# Minibinder substitutions against a Rothia amarae helicase

The target was a helicase from Rothia amarae, possibly a single domain of it.

Target sequence: MNTFTVTLEGLTSEALTRRLESAGIQLNTHAQTLLEPKFFDFSKTGKYRVQLVTVADLGFTEPANLPAIYRRIRERGFALCPLELAPYLRLSWRTQPTSRNSTLTGQHKSPDSAVNVSTPPLSSDPYVPKGFYLRNVDGTLWLRGYICDDEHENALDTVFAVLPT

Starting minibinder: MTFEELKQKAKELFIKYKDNFKTGIVDFFKEVHELLKEVGDKERIAKAFKEAKEELGKGLEEMLDMVADFLNAWN

Here is the predicted structure of the unmutated complex.
Amino acid sequence: MNTFTVTLEGLTSEALTRRLESAGIQLNTHAQTLLEPKFFDFSKTGKYRVQLVTVADLGFTEPANLPAIYRRIRERGFALCPLELAPYLRLSWRTQPTSRNSTLTGQHKSPDSAVNVSTPPLSSDPYVPKGFYLRNVDGTLWLRGYICDDEHENALDTVFAVLPT
Amino acid sequence: MTFEELKQKAKELFIKYKDNFKTGIVDFFKEVHELLKEVGDKERIAKAFKEAKEELGKGLEEMLDMVADFLNAWN
């Protein structure tokens, strides 16, 4: 089962930060940028049912870039997630499969079990983070942000969080 | 450029940005992107950054991870 119920609680920046820290959740620098008020609406509330899909589940037979993936998500009757969903999904999902930090080991990449939280683009500037992704690295739960260009093609096993409509 | 020159550039980037990484992150990745355009070889760049980090010591693990993420997500 790859469906989650996630409640956005409208926590202040300080309260959300304390919650992430007390849960042992690590943030990278892109995630810190995304949590700035110019991107992140701390007052957002709501209950969401979240589903995980792969690029292959969306009907792609070859790797696909983010704009194509997001278009297909909508075509298949899903919606993209609000940016604000990712910290609450991270807090509620403690059992994400662990993976090794293969970045430091070079060419042989273990499955990373990463989940990209699909979010409408915040900016046309490719150096502005696209959104959050979630990983469990060697037992440490991460809330991370990422940058990418729109031409980058995501492998068929890449996982996105989406909203069923 | 030679691998030693590339490694020295990676060291300089780590040193230039490590104490102000959040405020300089856009400029950091623009400079990494310029290296990618000049070198044209993601694996060579990844090795250079990995070796540069090993020579500079501890404290650069996040920056290295984020360079690797960038190289995997950028053409």

Every structure described here, and every gain, loss or lack of effect, was computed rather than measured.

## Helix 2, helix 4 and the C-terminus

The first mutant combined V26I in binder helix 2 with D69Y in helix 4. V26 had rested against the target's Y127, and D69 had hydrogen-bonded to its Y133. Predicted affinity fell sharply from that of the starting design, which served as the reference. The mutant could not be placed reliably on the target. Both substitutions added bulk, so crowding was plausible, but neither could be singled out.

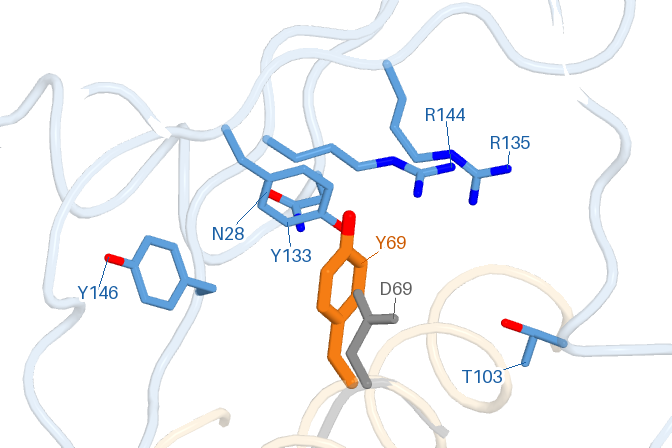
D69Y laid onto the reference pose near target Y133, R144 and Y146, with the old side chain gray, the new one orange and target residues blue. The close-ups each come from a single predicted structure, whose polar contacts are dashed; a bond that most other predictions lack is treated as absent in the text.

K22Q and N75K came next. K22 had touched target T29 and Q32 and formed a salt bridge with E36, while the terminal N75 had hydrogen-bonded to target D149 and the backbone of E151. The modelled interface deteriorated badly. Q22 kept T29 but made only a hydrogen bond to E36, and K75 lay against E151 without bonding to it. Weaker polar pairing at either site could have been responsible.

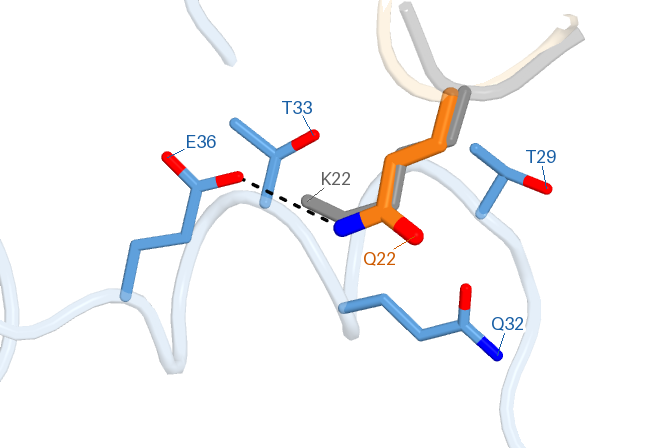
K22Q beside target T29, Q32, T33 and E36.

Another mutant paired N75Y, at the same terminus, with D65L, which replaced a hydrogen-bond partner of target N101. Predicted binding was greatly reduced, and no dependable pose emerged. Larger, less polar side chains may have suited these polar sites poorly, though their effects were not separated.

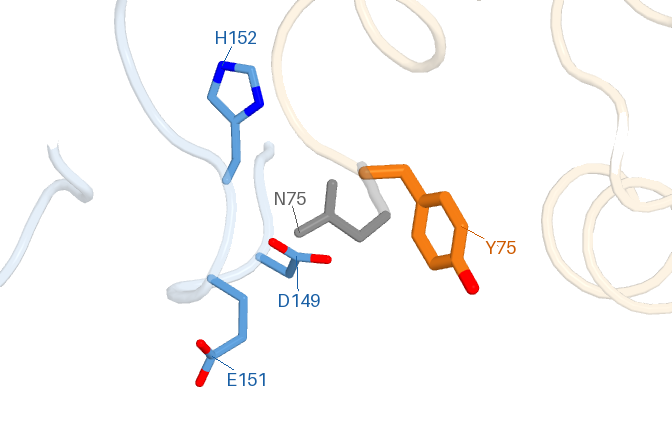
N75Y superimposed on the reference pose, with target D149, E151 and H152.

## Helix 3 and the neighboring helices

K50E reversed a charge in binder helix 3, where the lysine had leaned on target L104 and hydrogen-bonded to its backbone. Predicted binding was essentially unchanged, and the reference was kept. E50 bonded to target T105 instead, while binder A46 picked up L104 and binder A68 lost T103. This region apparently could trade one set of contacts for another.

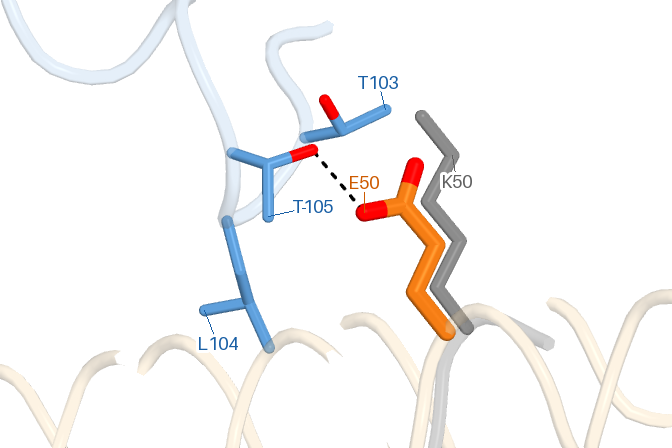
K50E with target T103, L104 and T105.

K30M altered a helix 2 lysine that had lain along target Y127. The substitution was expected to reduce affinity. Methionine still touched the same tyrosine, so the contacts did not explain the loss.

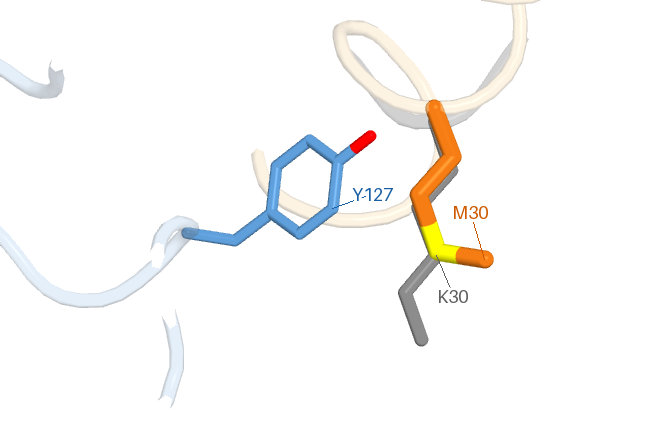
K30M next to target Y127.

D69L and A73L put leucines into helix 4, where D69 had bonded to target Y133 and A73 had sat against C148. Predicted affinity decreased steeply, and the binder's placement became uncertain. As in the first mutant, the aspartate facing Y133 was gone, a possible common cause, although each mutant carried a second substitution.

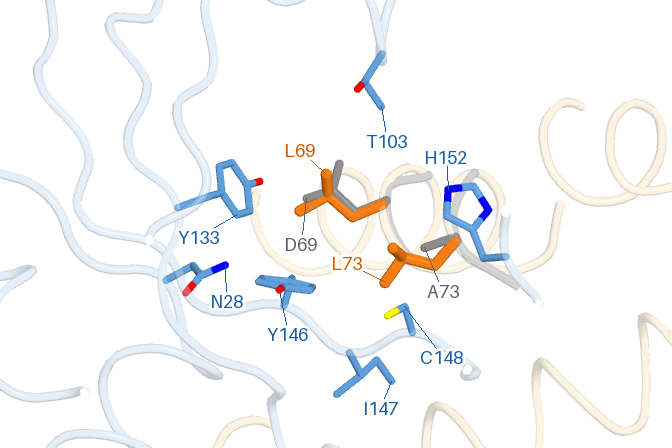
D69L and A73L overlaid on the reference pose, near target Y133, Y146, I147 and C148.

M66D placed an acid where the binder's methionine had nestled against target T29 and H30. The result was a much poorer modelled interface. D66 gained a hydrogen bond to target N28 and a salt bridge with R144, but lost the original packing. The new polar bonds probably could not repay the loss of nonpolar contact and the cost of stripping water from a charge.

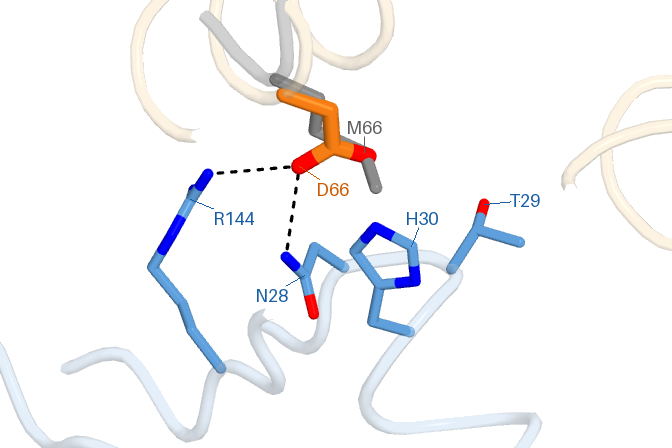
M66D among target N28, T29, H30 and R144.

F21L shrank a helix 2 aromatic that had touched target T29. Predicted binding was reduced. Leucine still reached T29, and contacts shifted elsewhere, including a new salt bridge from binder D65 to target R144. The ring may have filled the space or supported the binder's fold better, but the contacts gave no clear answer.

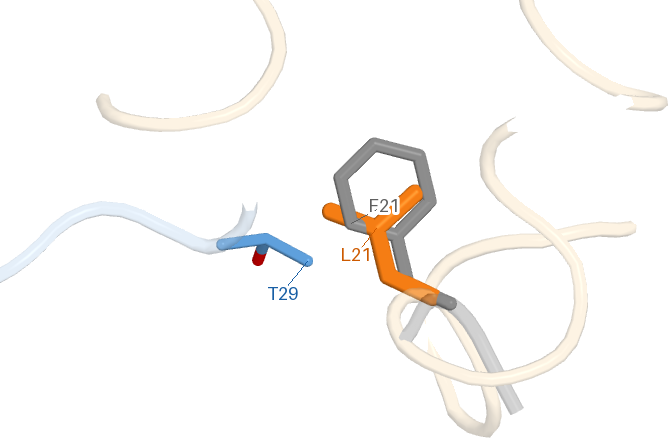
F21L against target T29.

## The C-terminal end and helix 3

N75S shortened the binder's last residue, which had bonded through its backbone to target D149 and through its side chain to the backbone of E151. The modelled interface improved, and this mutant became the reference. Serine kept the backbone bond, hydrogen-bonded to both D149 and E151, and also fitted against E151. A small hydroxyl group seemed well matched to this acidic loop, consistent with the poor showing of the double mutants bearing lysine or tyrosine here.

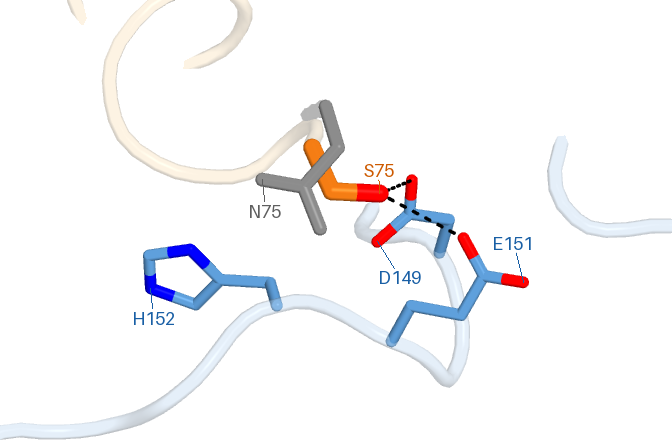
N75S at the target loop containing D149, E151 and H152.

E43Y and N72K were then made on the N75S background. E43 in helix 3 had only grazed target T105, and N72 had bonded through its backbone to target H152. Together they were expected to reduce affinity severely. Y43 reached target G106 and K72 retained the backbone bond, while binder L64 lost target T103. These modest shifts did little to account for so large a drop.

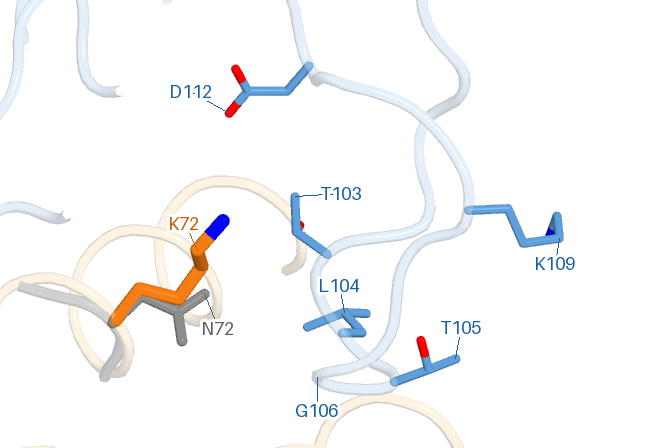
N72K, in a view that includes target T103, L104, T105, G106, K109 and D112.

## Around the target's T29

E62R replaced a helix 4 glutamate that had touched target N28 and hydrogen-bonded to both the side chain and backbone of T29. Predicted affinity dropped heavily, leaving no trustworthy pose. A carboxylate can accept hydrogen bonds from a backbone amide and a hydroxyl, whereas arginine is a donor, so an anchoring interaction was probably lost.

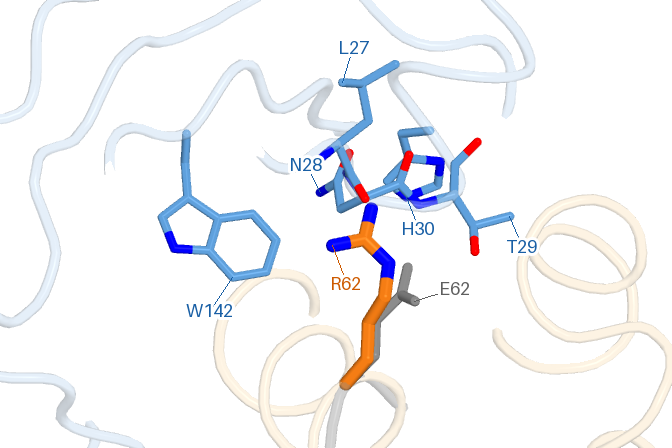
E62R laid onto the reference pose, near target N28, T29 and H30.

I25H was combined with E43K. I25 had been wedged against target T29 and H30, while E43 had scarcely met T105. The modelled interface deteriorated markedly. H25 kept only T29, K43 found no lasting partner, and binder K22 lost its contacts, including the salt bridge to target E36. The polar ring may have dislodged this part of helix 2, although E43K could also have contributed.

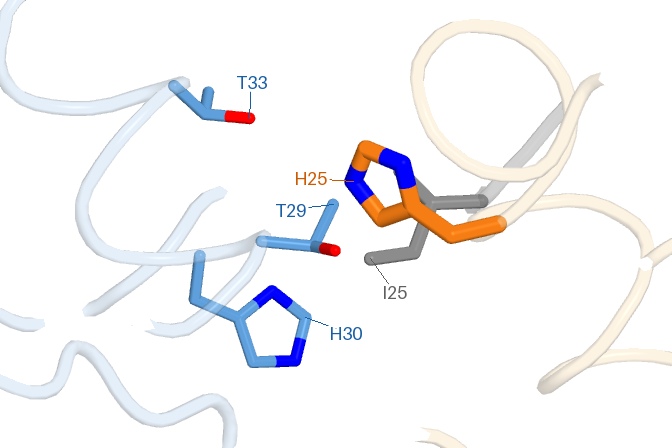
I25H facing target T29, H30 and T33.

V26M and E62T changed the valine resting on target Y127 and the glutamate bonded to target T29. Predicted binding was reduced. M26 still met Y127, but T62 only brushed T29 and made none of the glutamate's hydrogen bonds. Their loss was the likelier cause, in keeping with E62R, though a cost from methionine could not be excluded.

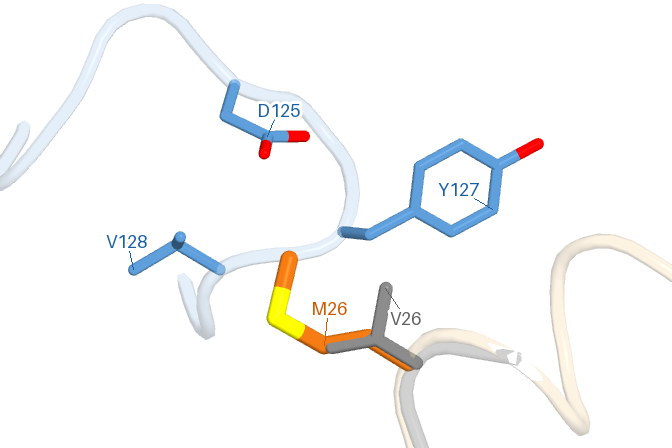
V26M with target D125, Y127 and V128.

## The I147, Y127 and T29 surfaces

W74F trimmed the binder tryptophan that had spread across target P126, Y127, I147, C148 and D149. Predicted affinity decreased. Phenylalanine reached the same residues, but binder S75 no longer fitted against target E151. The smaller ring presumably covered this broad patch less completely.

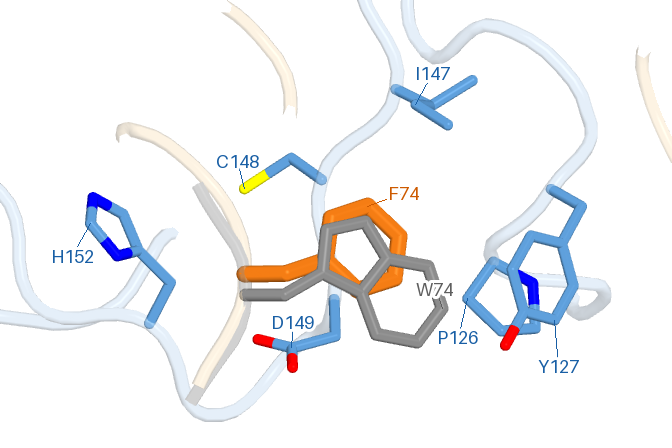
W74F over target P126, Y127, I147, C148 and D149.

M66K and A73P both fell in helix 4. M66 had contacted target T29 and H30, while A73 had touched C148 and shared a backbone hydrogen bond with D149. The pair was expected to reduce affinity drastically, and the model gave no settled binding position. Either was a plausible culprit: lysine put a charge at position 66, as aspartate had, and proline tends to distort helices.

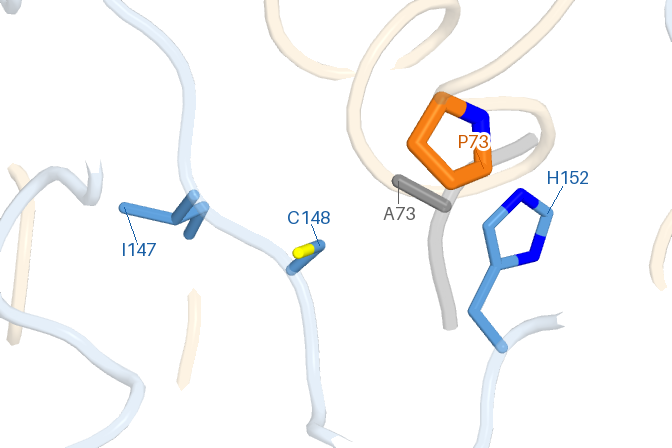
A73P superimposed on the reference pose, beside target I147, C148 and H152.

I25V and A73R shortened the side chain against target T29 and H30 and lengthened the one at target C148. Predicted binding was improved, and both were carried into the reference alongside N75S. V25 touched only T29, whereas R73 hydrogen-bonded to target N116 and lay along Y146 and C148. Binder D65 also gained a salt bridge with target R144, and D69 settled against Y133. Arginine's flexible stem and polar tip, which leucine and proline lack, offered a likely explanation, but neither substitution was tested alone.

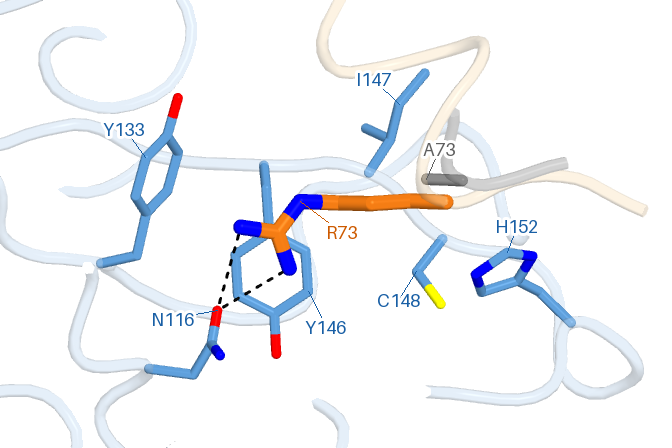
A73R with target N116, Y133, Y146, I147 and C148.

F70V, made on this new reference, removed a helix 4 ring that had pressed on target I147. The modelled interface became far worse. Valine made no persistent target contact, binder F21 lost target T29, and K22 lost T29 and Q32, despite small gains nearby. The phenylalanine may therefore have both covered I147 and helped hold the binder's helices in position.

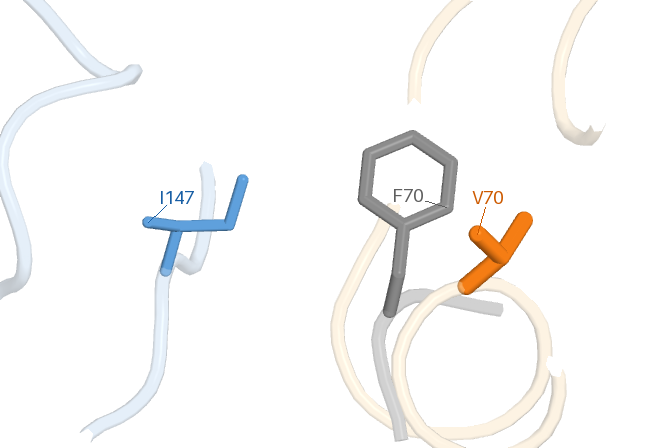
F70V opposite target I147.

H33L and E62K replaced the binder's hydrogen-bond partners of target Y127 and T29, respectively. A large decrease in predicted affinity followed, with no credible pose. Lysine at position 62 echoed the arginine result and might have been sufficient, so the cost of H33L remained unknown.

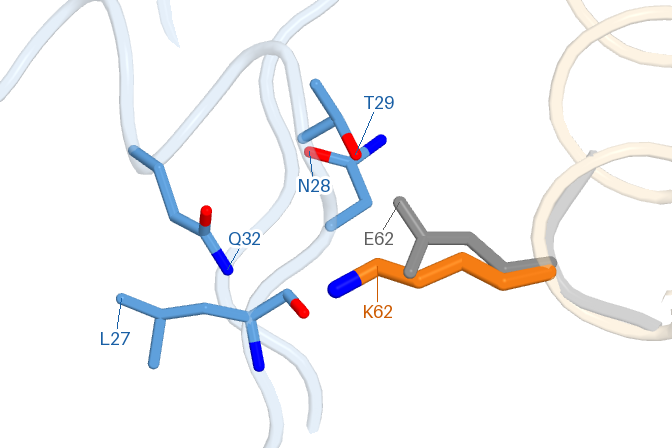
E62K overlaid on the reference pose, near target L27, N28, T29 and Q32.

## What the target favors

The best design carried I25V, A73R and N75S. Its modelled interface was confident, and its predicted binding was much better than that of the starting design.

Final minibinder: MTFEELKQKAKELFIKYKDNFKTGVVDFFKEVHELLKEVGDKERIAKAFKEAKEELGKGLEEMLDMVADFLNRWS

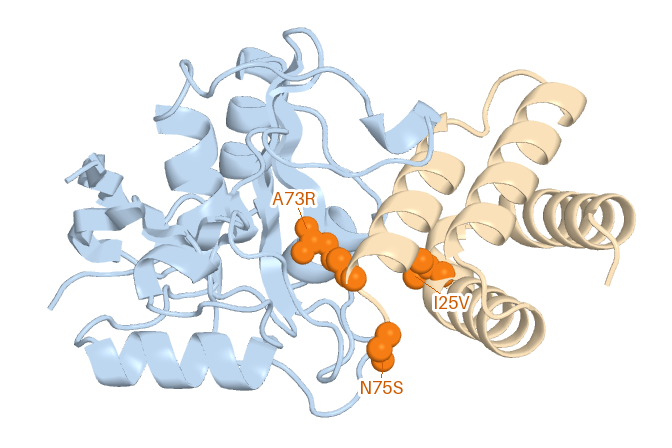
The final complex, with the target pale blue, the binder pale orange and the substituted side chains as orange spheres.

The predictions favored large aromatics over the target's P126, Y127 and I147 patch. Shrinking binder F70 or W74 was costly, and F29, never varied, shared that surface. Binder V26, K30 and H33 surrounded target Y127, with lysine preferred to methionine at position 30.

Around target N28, T29 and H30, the models favored a hydrogen-bond acceptor at binder E62 and nonpolar side chains at F21 and M66, with valine accommodated at position 25. Binder K22 supplied a positive partner for target E36.

Along helix 4, the best design retained D65 and D69 opposite target R144 and Y133, and used the long R73 to reach N116 and Y146, although the evidence for these came from paired substitutions. The clearest single gain was a small hydroxyl side chain at binder position 75, facing target D149 and E151. Binder position 50 tolerated either charge.

The predictions argued against a positive charge at binder position 62, a charge at 66 and smaller side chains at 21, 70 or 74. Less directly, they disfavored proline at 73 and bulky replacements at 69 or 75. New polar bonds did not guarantee better predicted binding when they came at the expense of nonpolar packing.